Biochemist: The target is 8-oxo-dGTP diphosphatase: MCTKSSLLLVVACALLDQDNRVLLAERPQGKSLAGLWEFPGGKIEQGETPEASLIRELEEELGIYVQQNDLHPLTFASYSYETFHLLMPFYICRRYEGIPQGREGQNLQWVFISDFGQYSMPDADKPLVEVLKNFLL

The starting minibinder is: MSFEIIKEDMELFLYFSEKMELEILIPQARHLLRMLREFIEETDDEEERREAEEMYEEVEEMLEELERELRESQ

Structural biologist: All structures and binding outcomes here are computed, not measured.

Biochemist: A colleague asks whether the binder's M35→K mutant binds better or worse than the parent sequence. Which is it?

Structural biologist: Far worse, by prediction. M35, in the second helix, rests against target H85, whereas lysine hydrogen-bonds to target S78. Binder D9 and H31 each lose a hydrogen bond, and binder M20 leaves target F76, so the new bond seems poor compensation.

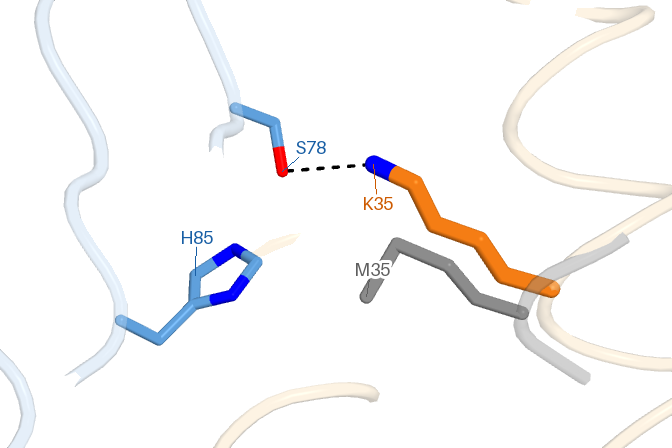
M35→K beside target S78 and H85, with the old side chain gray, the new orange and target residues blue. These views use one predicted model apiece and draw its polar contacts as dashes; the discussion ignores those that don't recur across predictions.

Biochemist: Would F13→G be a gain or a loss?

Structural biologist: A large predicted loss. F13, in the first helix, packs against target F76, and the mutant has no reliable docking position. Glycine removes the aromatic contact and may also loosen the helix.

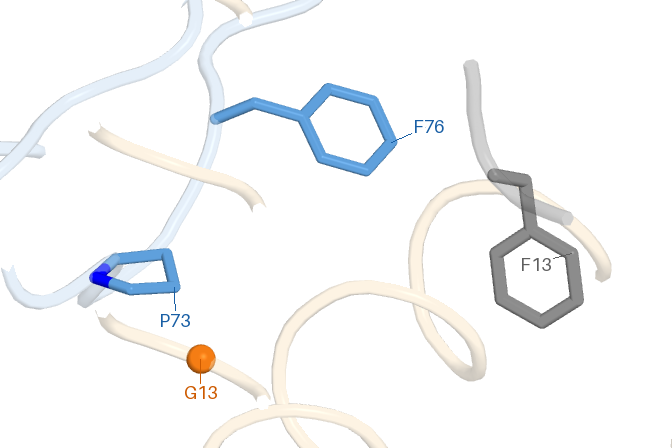
F13→G overlaid on the parent pose, with target P73 and F76.

Biochemist: Which ranks higher, L12→S or the parent sequence?

Structural biologist: The parent sequence, by a wide computed margin. L12, in the first helix, nestles against target F76, L87 and P89. Serine is probably too small and polar for that hydrophobic patch, and the mutant cannot be placed confidently.

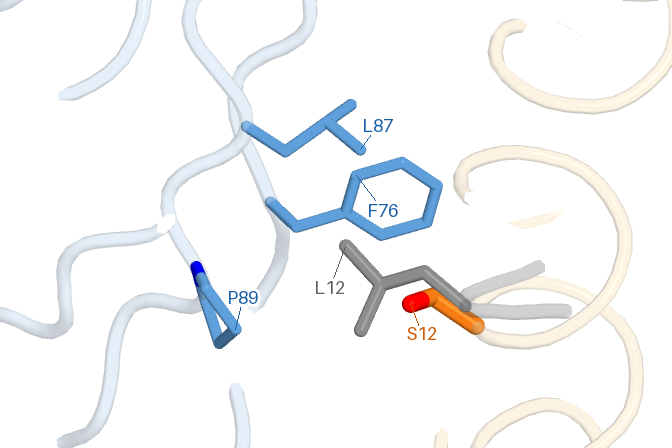
L12→S overlaid on the parent pose, with target F76, L87 and P89.

Biochemist: Is complex formation favored or disfavored by M20→G + Q28→M?

Structural biologist: Strongly disfavored in the model. The loop residue M20 covers target P73 through F76, while glycine holds no lasting contact. Q28, in the second helix, hydrogen-bonds to target T75 and the F76 backbone; methionine instead lies against target F76 and L87, with the binder docked differently. I cannot separate the two effects.

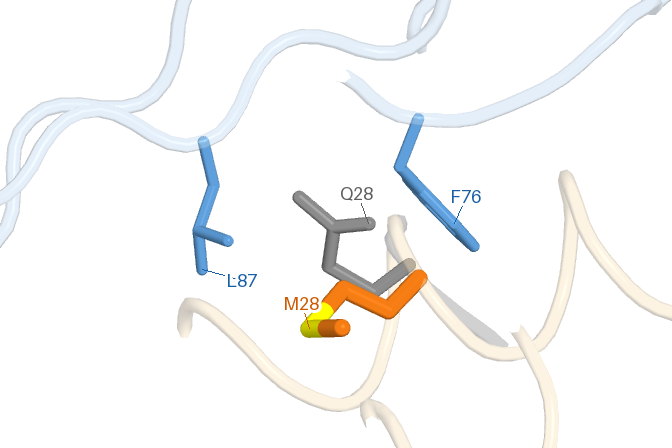
Q28→M with target F76 and L87, the old binder overlaid on the new pose.

Biochemist: How does M20→Q affect affinity?

Structural biologist: Predicted affinity is far poorer, and the binding position becomes uncertain. Glutamine is about methionine's size, which suggests that the target's P73 to F76 stretch needs a nonpolar partner here.

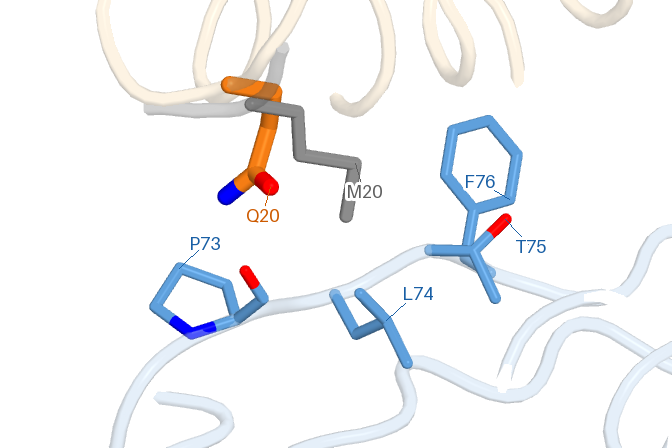
M20→Q overlaid on the parent pose, with target P73, L74, T75 and F76.

Biochemist: Weaker or stronger with K19→L?

Structural biologist: Weaker, as modelled. Both side chains touch target P73 from the binder's loop, so the contacts don't explain it.

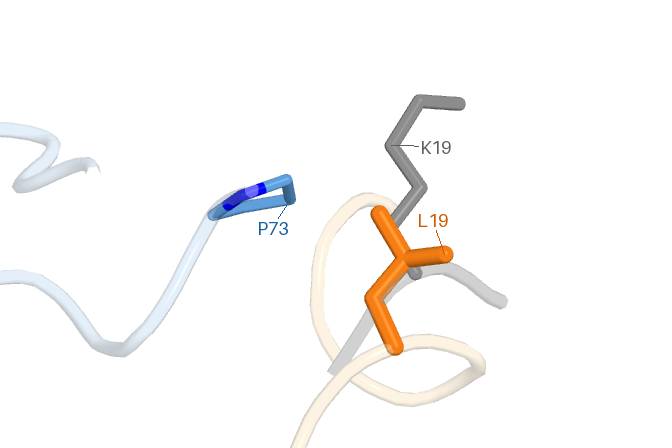
K19→L beside target P73.

Biochemist: What should my colleague expect from F13→Q + F16→Y?

Structural biologist: Much weaker predicted binding, with no dependable pose. Glutamine removes the ring that meets target F76. F16, also in the first helix, sits among target P73, F76, P89 and Y91, where an added hydroxyl may fit poorly. Either mutation could be responsible.

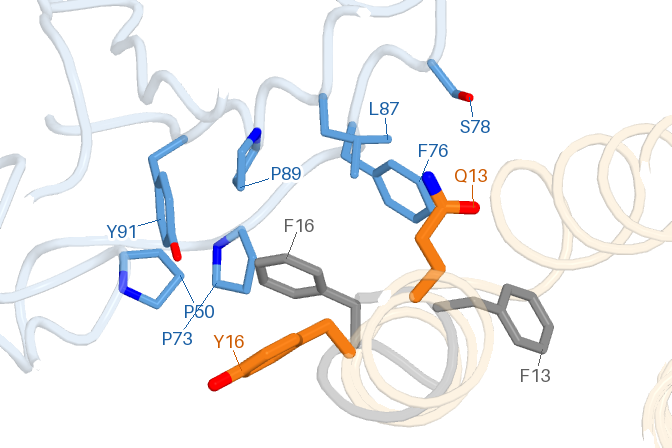
F13→Q + F16→Y overlaid on the parent pose, with target P50, P73, F76, S78, L87, P89 and Y91.

Biochemist: Is D9→E + K19→Y a gain or a loss?

Structural biologist: A large computed loss. D9, in the first helix, hydrogen-bonds to target S78 and H85 and touches L87; glutamate keeps no stable contact. The binder docks differently, with Y19 against target L8, V10, G42 and K43 instead of P73. Neither mutation can be singled out.

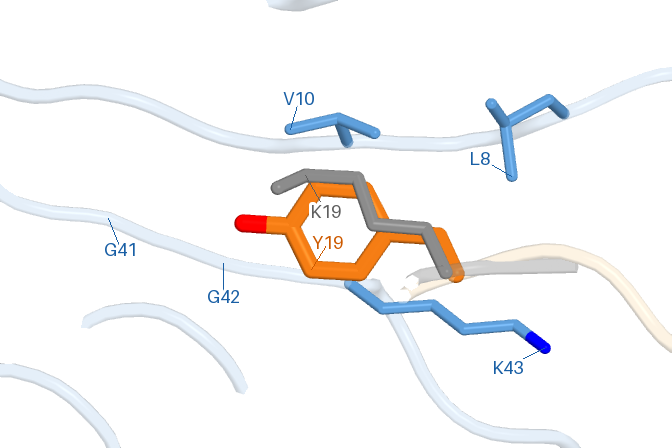
K19→Y with target L8, V10, G41, G42 and K43, the old binder overlaid on the new pose.

Biochemist: How does L12→T + F13→Y rank against the parent sequence?

Structural biologist: They look equivalent in the predictions, so the parent stays. Both new residues still meet target F76, though T12 misses target L87 and P89. Threonine's methyl may preserve packing that serine cannot, and tyrosine keeps an aromatic ring, but their individual effects are unknown.

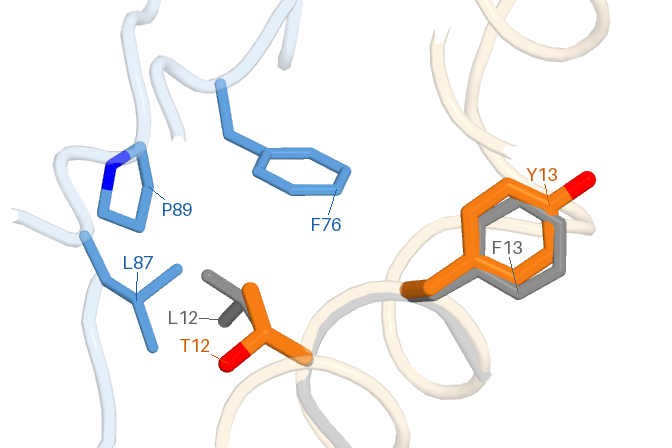
L12→T + F13→Y with target F76, L87 and P89.

Biochemist: Does D9→W + F13→A favor or disfavor the complex?

Structural biologist: The model strongly disfavors it. Tryptophan lies against target F76, S78 and L87 without aspartate's hydrogen bonds, and alanine only grazes F76. Binder H31 also loses its bonds to target S78, and binder M35 leaves target H85. Added bulk, the missing ring or both could be responsible.

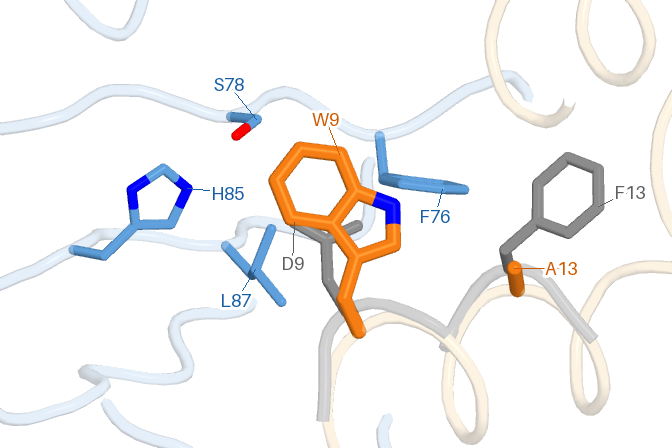
D9→W + F13→A with target F76, S78, H85 and L87.

Biochemist: What does Q28→S do to affinity?

Structural biologist: Predicted affinity is about equal, and the parent sequence stays. Serine still touches target F76 but drops the hydrogen bonds to target T75 and the F76 backbone, so those bonds appear dispensable.

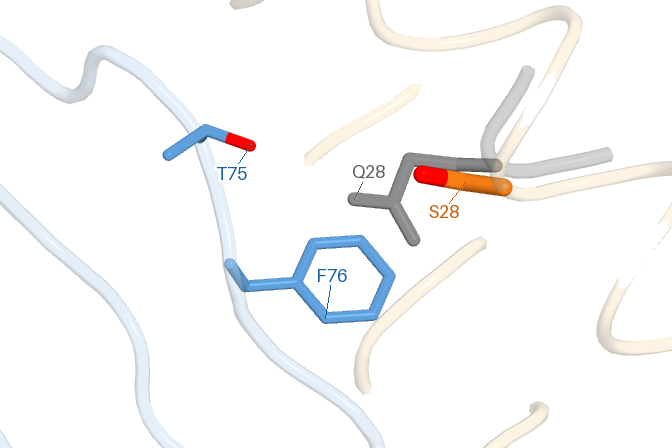
Q28→S with target T75 and F76.

Biochemist: Weaker or stronger with I24→N?

Structural biologist: Stronger, by prediction, and this becomes the parent sequence. I24, in the second helix, leans on target T75 and V131; asparagine instead hydrogen-bonds to the target's L74 backbone. Binder H31 gains packing against target S78, while binder D9 loses its bond to target H85 and binder M20 leaves target F76. Satisfying an exposed backbone group plausibly outweighs those losses.

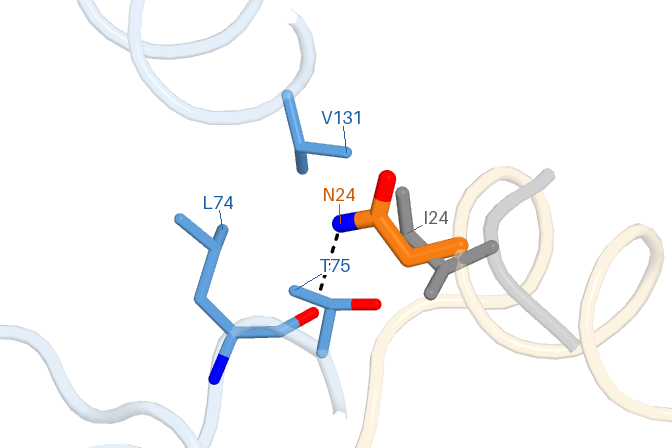
I24→N with target L74, T75 and V131.

Biochemist: My colleague asks how K19→M compares with that parent sequence. What do you say?

Structural biologist: It is predicted to bind far more poorly, and no convincing pose emerges. K19 now only brushes target P73, so direct contact explains little. Every replacement tried here is uncharged and more hydrophobic, so perhaps the loop needs lysine's charge or its preference for water.

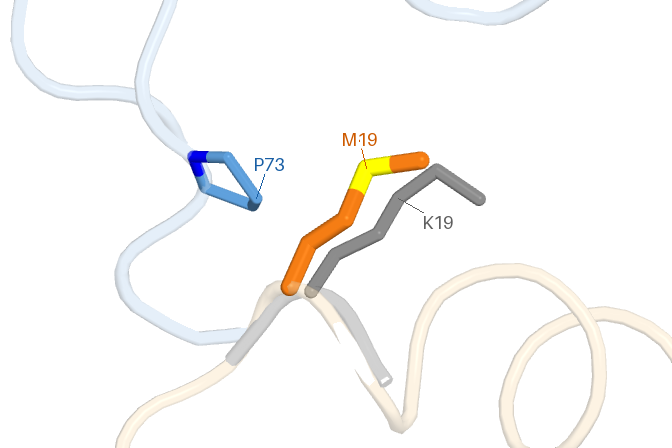
K19→M overlaid on the parent pose, with target P73.

Biochemist: Would E21→P be a gain or a loss?

Structural biologist: A predicted gain, and it is carried forward. E21, in the loop, has no persistent target contact, whereas proline packs against target L74. Binder M20 regains target F76, though binder H31 loses its packing against target S78. Proline may also stiffen the loop in a useful shape.

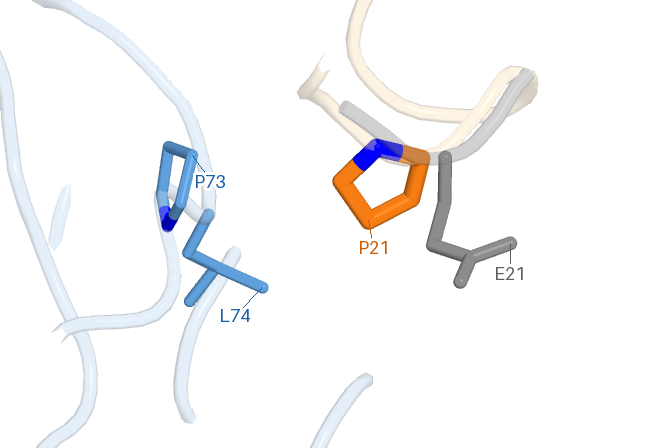
E21→P with target P73 and L74.

Biochemist: Which ranks higher, P21→H or the parent sequence?

Structural biologist: The parent sequence has the stronger modelled binding. Histidine fails to hold target L74, and binder M20 slips off target F76 again, consistent with proline positioning its neighbor.

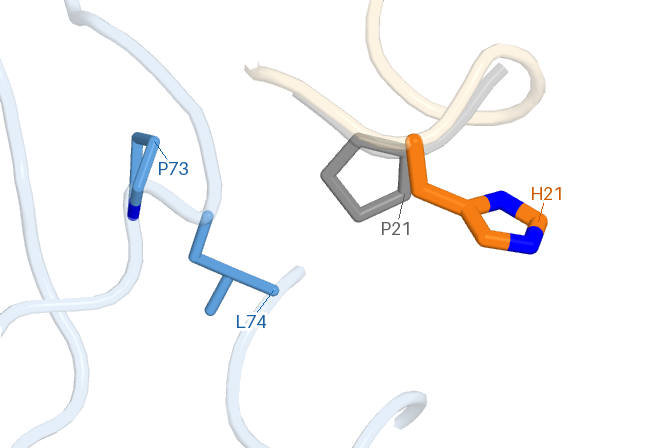
P21→H with target P73 and L74.

Biochemist: Is complex formation favored or disfavored by D9→E + Q28→I?

Structural biologist: Favored in the model, making this the parent sequence. The longer glutamate keeps the target S78 bond and L87 contact and also reaches F76. Isoleucine trades a hydrogen bond to the target's F76 backbone for packing against T75, while still touching F76. Binder E8 gains target L9 and L87, and binder M20 gains target P73, though binder H31 loses its bond to the target's S78 backbone. Broader packing probably helps, but neither mutation can take sole credit. D9→E also appeared alongside K19→Y, so it is evidently not harmful in every setting.

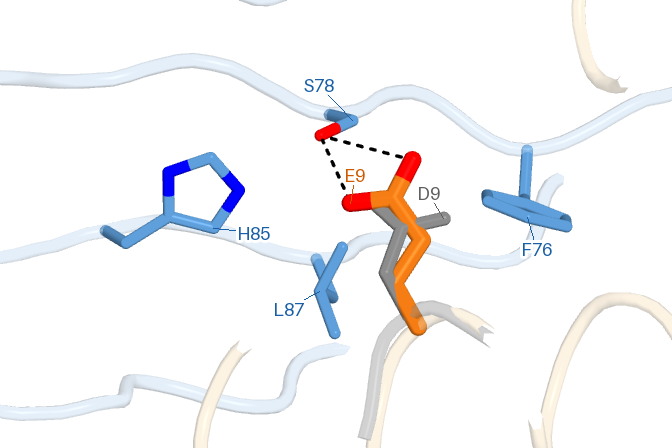
D9→E with target F76, S78, H85 and L87.

Biochemist: How does E38→R affect affinity?

Structural biologist: Computed affinity is about equal, so it is not kept. Neither residue at this second-helix position stays in contact with the target, which probably explains why reversing the charge matters little.

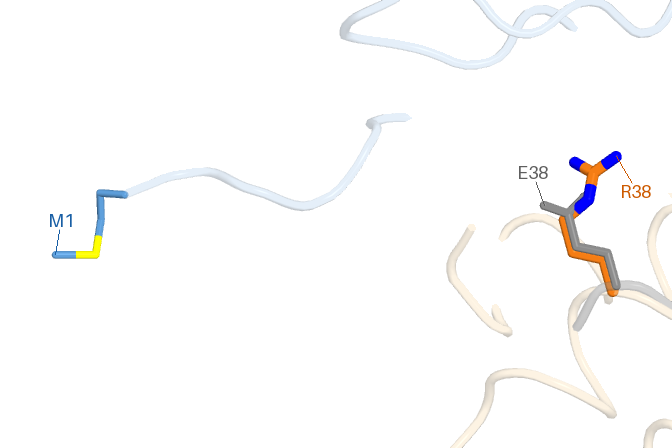
E38→R with target M1.

Biochemist: Which design is best overall?

Structural biologist: The one carrying D9→E + E21→P + I24→N + Q28→I, predicted to bind far better than the start, with a confidently modelled interface: MSFEIIKEEMELFLYFSEKMPLENLIPIARHLLRMLREFIEETDDEEERREAEEMYEEVEEMLEELERELRESQ

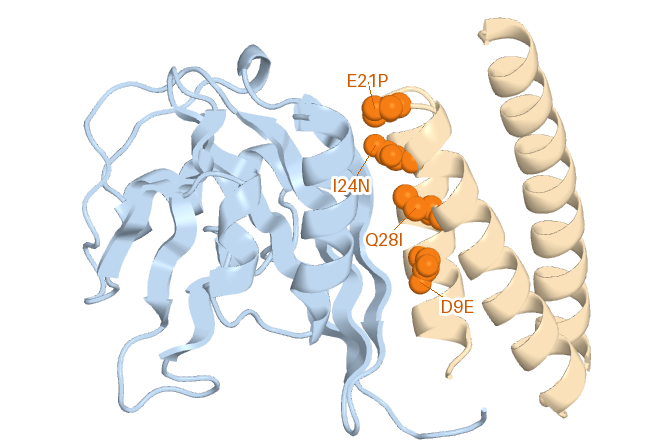
The final complex, target pale blue and binder pale orange, with side chains that differ from the start as orange spheres.

Biochemist: What does this target want from a binder?

Structural biologist: The predictions favor nonpolar coverage of target F76 and the surrounding P73, L87 and P89. Binder L12, F16 and M20 supply it, along with an aromatic ring at 13. Binder P21 and N24 suit target L74, one packing against it and the other bonding to its backbone. Binder E9 and I28 are favored as a pair, with E9 and H31 hydrogen-bonding to target S78. Binder M1, I5, E8 and Y15 add contacts, but were never varied.

The predictions also favor keeping binder K19 and M35, while 38 looks tolerant. They argue against serine at 12, glycine at 13, glutamine at 20, histidine at 21, lysine at 35 and hydrophobic replacements at 19.